The surface that this antibody Fv covered was a strongly basic patch of strands and loops, rich in lysine and arginine, on an ASCH domain-containing protein from a Candidatus Bathyarchaeota archaeon. Every structure and binding outcome below was computed, and none was measured.

Target: MAGRKILRFKEKFKEDILSGRKTTTIRRYSKLKPGEIVRIEAGGEVIGEAEIRKVVRKEFKNLTVKDALSDGFKSLNDLKRMLQSLYGEIYEDDTLYIIEFKLLNIRRQY

Starting design: VH: QVQLVQSGAEVKKPGSSVKVSCKASGYSFNRDIINWVRQAPGQGLEWMGRILILTDITDYNGKFKGRVTITADKSTSTAYMELSSLRSEDTAVYYCARETVKSDDELYWGQGTLVTVSS VL: DIVMTQTPLSLPVTPGEPASISCRSSKSVLDEDGNTELYWYLQKPGQSPQLLIYQVSNRASGVPDRFSGSGSGTDFTLKISRVEAEDVGVYYCAQDVQPPVTFGGGTKVEIK

Numbering runs sequentially along each chain. Antibody residues are marked heavy or light, and unmarked residues belong to the target. At the start, the heavy chain lay over Lys31 to Gly35 and Val55 to Arg57, while light CDR1 met Lys5 to Arg8, Arg27 and Tyr87. Both chains touched Tyr29 and Lys31.

Following heavy I57L and T58E in CDR2, the first mutant was predicted to bind less tightly than the starting design. Heavy Leu57 kept the isoleucine's contacts with Val55 and Arg57 but lost Val56. Heavy Glu58 preserved a backbone hydrogen bond to Arg57 without adding a salt bridge. Farther away, light Glu32 lost its salt bridge to Arg27. Both substitutions were dropped.

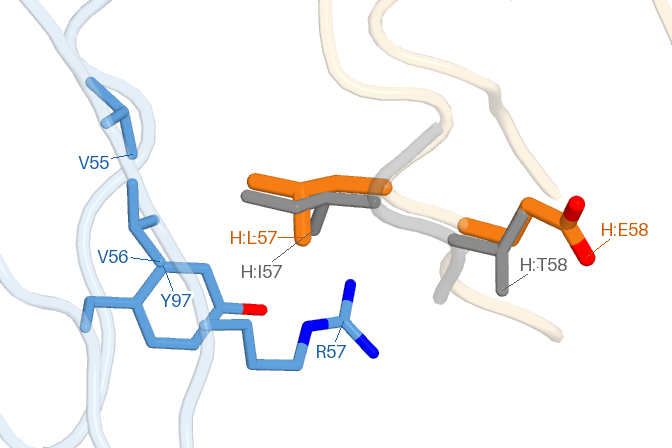
Heavy I57L and T58E near Val55, Val56, Arg57 and Tyr97, with old side chains gray, new ones orange and target residues blue. These views use one predicted model apiece and draw its polar contacts as dashes; the description keeps to bonds found in a majority of the models.

When heavy I57L was introduced alone, the computed verdict was impairment. The leucine lay against Arg57 and Tyr97, leaving both valines. Isoleucine branches closer to the backbone, a shape that probably suited this strand better, and it was retained.

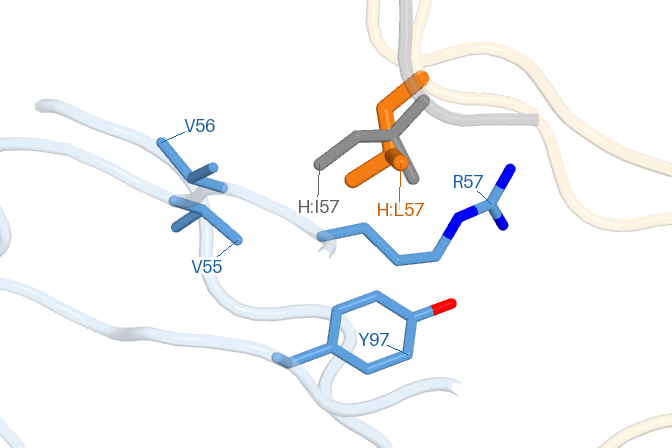
Heavy I57L beside Val55, Val56, Arg57 and Tyr97.

Once light Y39F and P99A were made, the modelled grip was far looser, and no reliable complex emerged. Light Tyr39 in CDR1 had only grazed Lys5 and Lys31, while light Pro99 in CDR3 had rested on Tyr29. Losing either the hydroxyl or the rigid ring could have been responsible, and both original residues stayed.

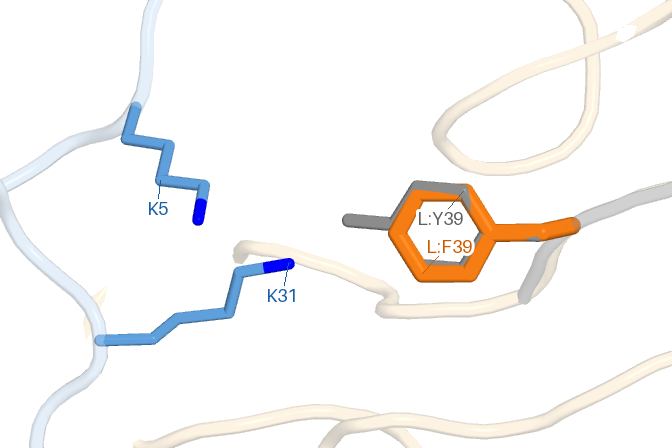
Light Y39F near Lys5 and Lys31, laid onto the earlier design's pose.

Heavy I33T, in CDR1, brought a predicted gain in affinity. The isoleucine had pressed against Lys31 and Lys33, whereas threonine merely brushed Lys33. Heavy Arg50 and light Asp96 made new contacts with Lys31, and heavy Asp59 hydrogen-bonded to Tyr29, although the salt bridges from heavy Glu99 to Lys31 and light Glu37 to Lys5 disappeared. A smaller, polar residue may have let its neighbours settle around the lysines. This mutant became the running best.

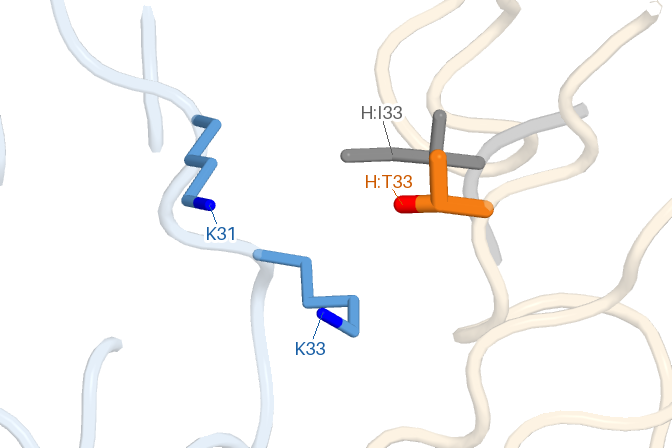
Heavy I33T beside Lys31 and Lys33.

Following heavy R31V, also in CDR1, the binder was expected to bind far less tightly and could not be placed with confidence. The arginine had hydrogen-bonded to the backbone of Pro34, which a short, nonpolar valine side chain cannot do. That reach plausibly mattered, and arginine was kept.

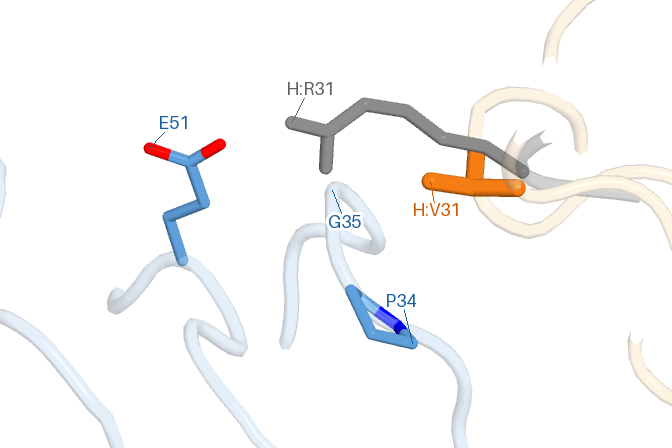
Heavy R31V near Pro34, Gly35 and Glu51, laid onto the earlier design's pose.

With light V97P in CDR3, the predicted verdict was essentially no change. Valine and proline alike scarcely reached Tyr29. Heavy Asp59 and light Gln98 now leaned on that ring, to no evident benefit, and the running best stood.

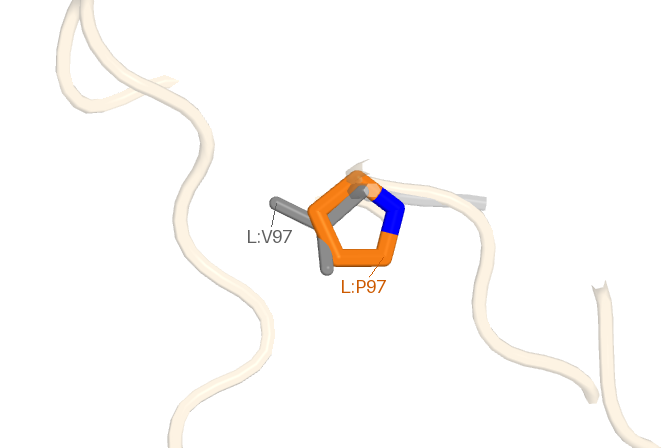
Light V97P, with no target residue close enough to be drawn.

Once heavy D104E was made in CDR3, the modelled grip was about as tight as that of the running best. The longer glutamate kept the salt bridge to Lys5 and added packing against it, but remained near the like-charged Glu36. The electrostatic balance was apparently little altered, and the mutant was set aside.

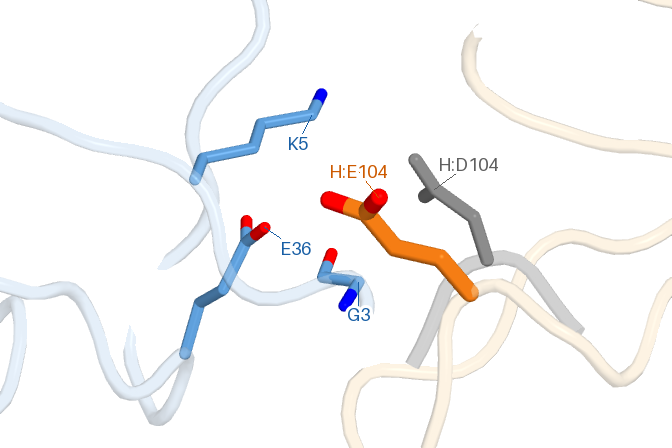
Heavy D104E near Gly3, Lys5 and Glu36.

The mutant combining heavy L54G, T55Y and D104E with light G34K showed a computed gain in affinity. In CDR2, heavy Thr55 had touched only Pro34. The tyrosine spread across Lys33, Pro34, Lys54 and Val55 and hydrogen-bonded to the backbone of Leu32. Heavy Gly54 largely gave up the leucine's contact with Pro34, perhaps making room for the ring.

Light Lys34 lay along Arg8, which glycine had hardly reached, and heavy Glu104 made no lasting contact, while light Glu37 regained its salt bridge to Lys5. An aromatic ring suits proline and the hydrocarbon stems of lysines, so the tyrosine was a plausible contributor, but it was not tested alone. All four substitutions entered the running best.

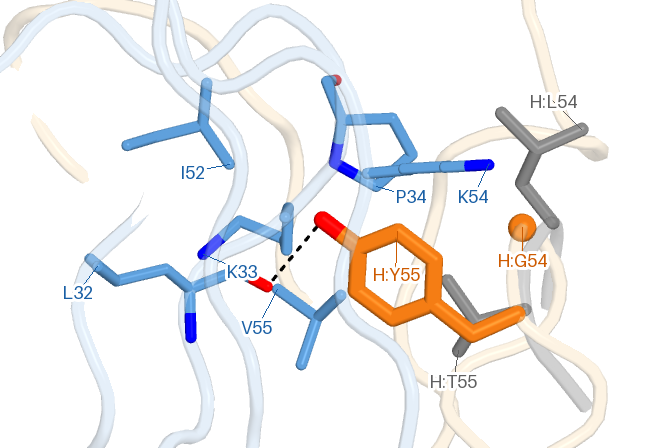
Heavy T55Y and L54G beside Leu32, Lys33, Pro34, Lys54 and Val55.

Following heavy T33Q, R50F and L52Y with light E32H, predicted binding was far weaker, with no dependable placement. Heavy Arg50 had hydrogen-bonded to Tyr29 and, like heavy Leu52, touched Lys31. Light Glu32 had hydrogen-bonded to Tyr87 and the backbone of Arg28. Crowding around Lys31 and Lys33 or the loss of these polar links could explain the result. None was kept.

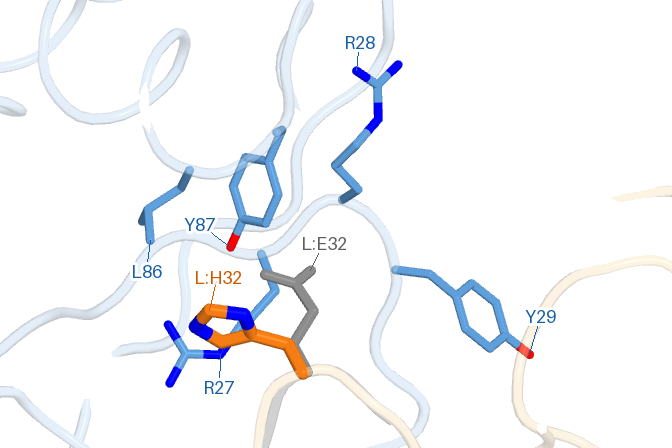
Light E32H among Arg27, Arg28, Tyr29 and Tyr87.

When heavy L52I and I57D were introduced with light E32Q and D96S, the computed verdict was severe impairment, and the complex was again uncertain. The light substitutions removed the acid beside Arg27 and the salt bridge from light Asp96 to Lys31. The heavy ones altered side chains resting on Lys31 and Arg57. Their effects could not be separated, and all were discarded.

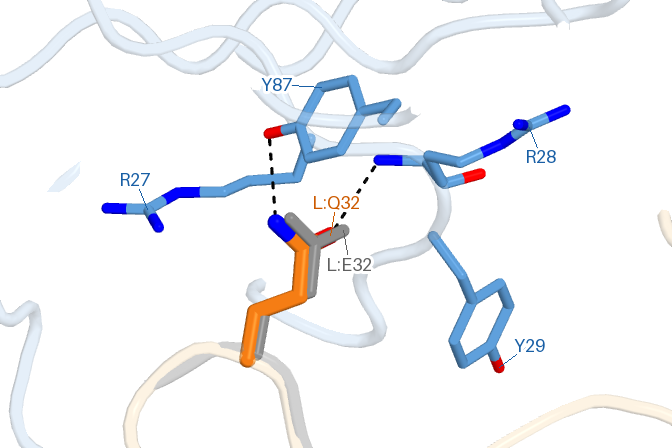
Light E32Q among Arg27, Arg28, Tyr29 and Tyr87.

Once light D33T and K34R were made, the expected grip was much looser, and no convincing arrangement was found. Light Asp33 had nestled against Ile6, Leu7 and Arg8, hydrogen-bonding to Arg8 and forming a salt bridge with Arg27. Threonine lacks that charge, a likely cause, although the bulkier arginine beside Arg8 may have contributed. The running best was unchanged.

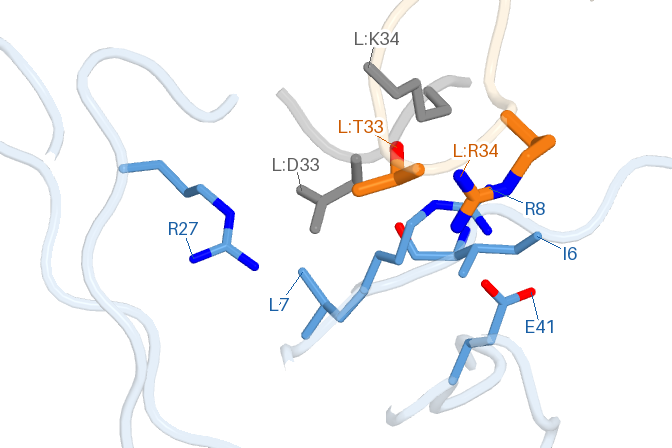
Light D33T and K34R near Ile6, Leu7, Arg8 and Arg27, laid onto the earlier design's pose.

Heavy D56S with light V97P gave a predicted gain in affinity. Neither aspartate nor serine at this CDR2 position held a steady contact, and light Pro97 remained at the fringe of Tyr29. The proline's earlier neutrality pointed tentatively to the serine, but the contacts did not explain the gain. Both were carried forward.

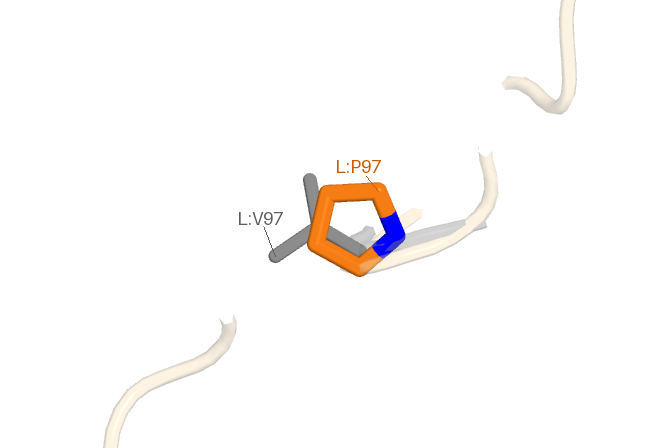
Light V97P, shown without target residues because none lies close enough.

Following light E37R and P97A, the binder was predicted to bind far less tightly and had no trustworthy pose. Light Glu37 had formed salt bridges with Lys5 and Lys31, so arginine put a positive charge between positive partners. Repulsion seemed a likelier cause than the change at the peripheral proline, though neither was isolated. Both were rejected.

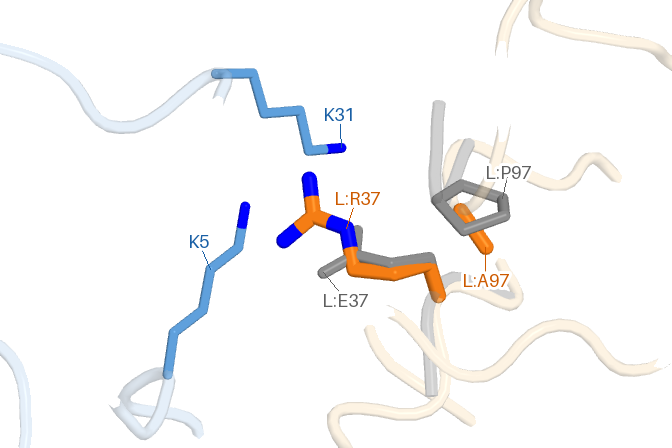
Light E37R and P97A with Lys5 and Lys31, laid onto the earlier design's pose.

When heavy T33V and light N58K were introduced, the modelled verdict was a large impairment. Heavy Val33 pressed on Lys33, and light Lys58 in CDR2 lay against Ala2 and Gly3, all previously faint contacts. Heavy Glu99 regained its salt bridge to Lys31, but heavy Asp59 let go of Tyr29 and light Tyr54 left Gly3. Restoring a nonpolar side chain at heavy 33, or adding positive charge near a basic target, may have been costly. Neither was adopted.

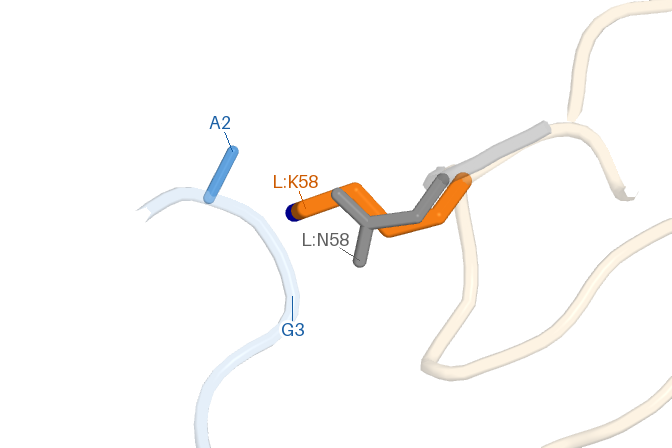
Light N58K beside Ala2 and Gly3.

The best design overall therefore carried heavy I33T, L54G, T55Y, D56S and D104E with light G34K and V97P. It was predicted to bind far better than the start, through a confidently modelled interface.

Final design: VH: QVQLVQSGAEVKKPGSSVKVSCKASGYSFNRDTINWVRQAPGQGLEWMGRILIGYSITDYNGKFKGRVTITADKSTSTAYMELSSLRSEDTAVYYCARETVKSEDELYWGQGTLVTVSS VL: DIVMTQTPLSLPVTPGEPASISCRSSKSVLDEDKNTELYWYLQKPGQSPQLLIYQVSNRASGVPDRFSGSGSGTDFTLKISRVEAEDVGVYYCAQDPQPPVTFGGGTKVEIK

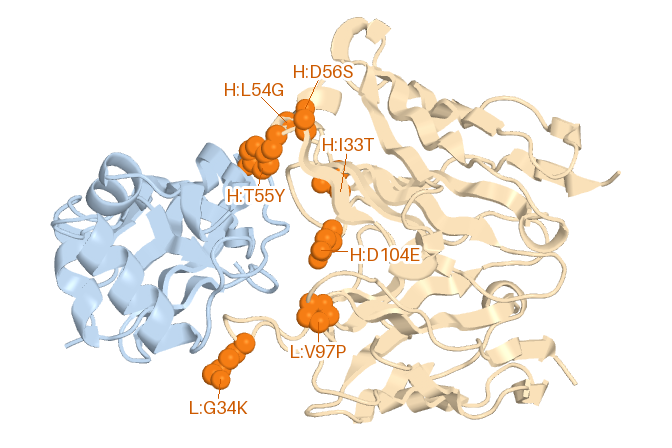
The whole final complex, with the target pale blue, the binder pale orange and side chains that differ from the start as orange spheres.

The predictions favored acids facing the target's basic residues: light Glu32 and Asp33 at Arg27, light Glu37 at Lys5 and Lys31, light Asp96 at Lys31, heavy Glu99 at Lys33 and heavy Asp59 at Arg57. Around these, they favored small, polar threonine at heavy 33, isoleucine over leucine at heavy 57, and a long arginine at heavy 31 reaching Pro34. Less certainly, they supported tyrosine at heavy 55 beside glycine at heavy 54, with heavy Arg50 and light Pro99 retained against Tyr29.

Changes to avoid were neutralizing or reversing the light-chain acids and adding bulk around Lys31 and Lys33, although that evidence came from combined substitutions. Positive charge was not excluded everywhere, since light Lys34 was accommodated beside Arg8, and additional contacts alone did not ensure better predicted binding.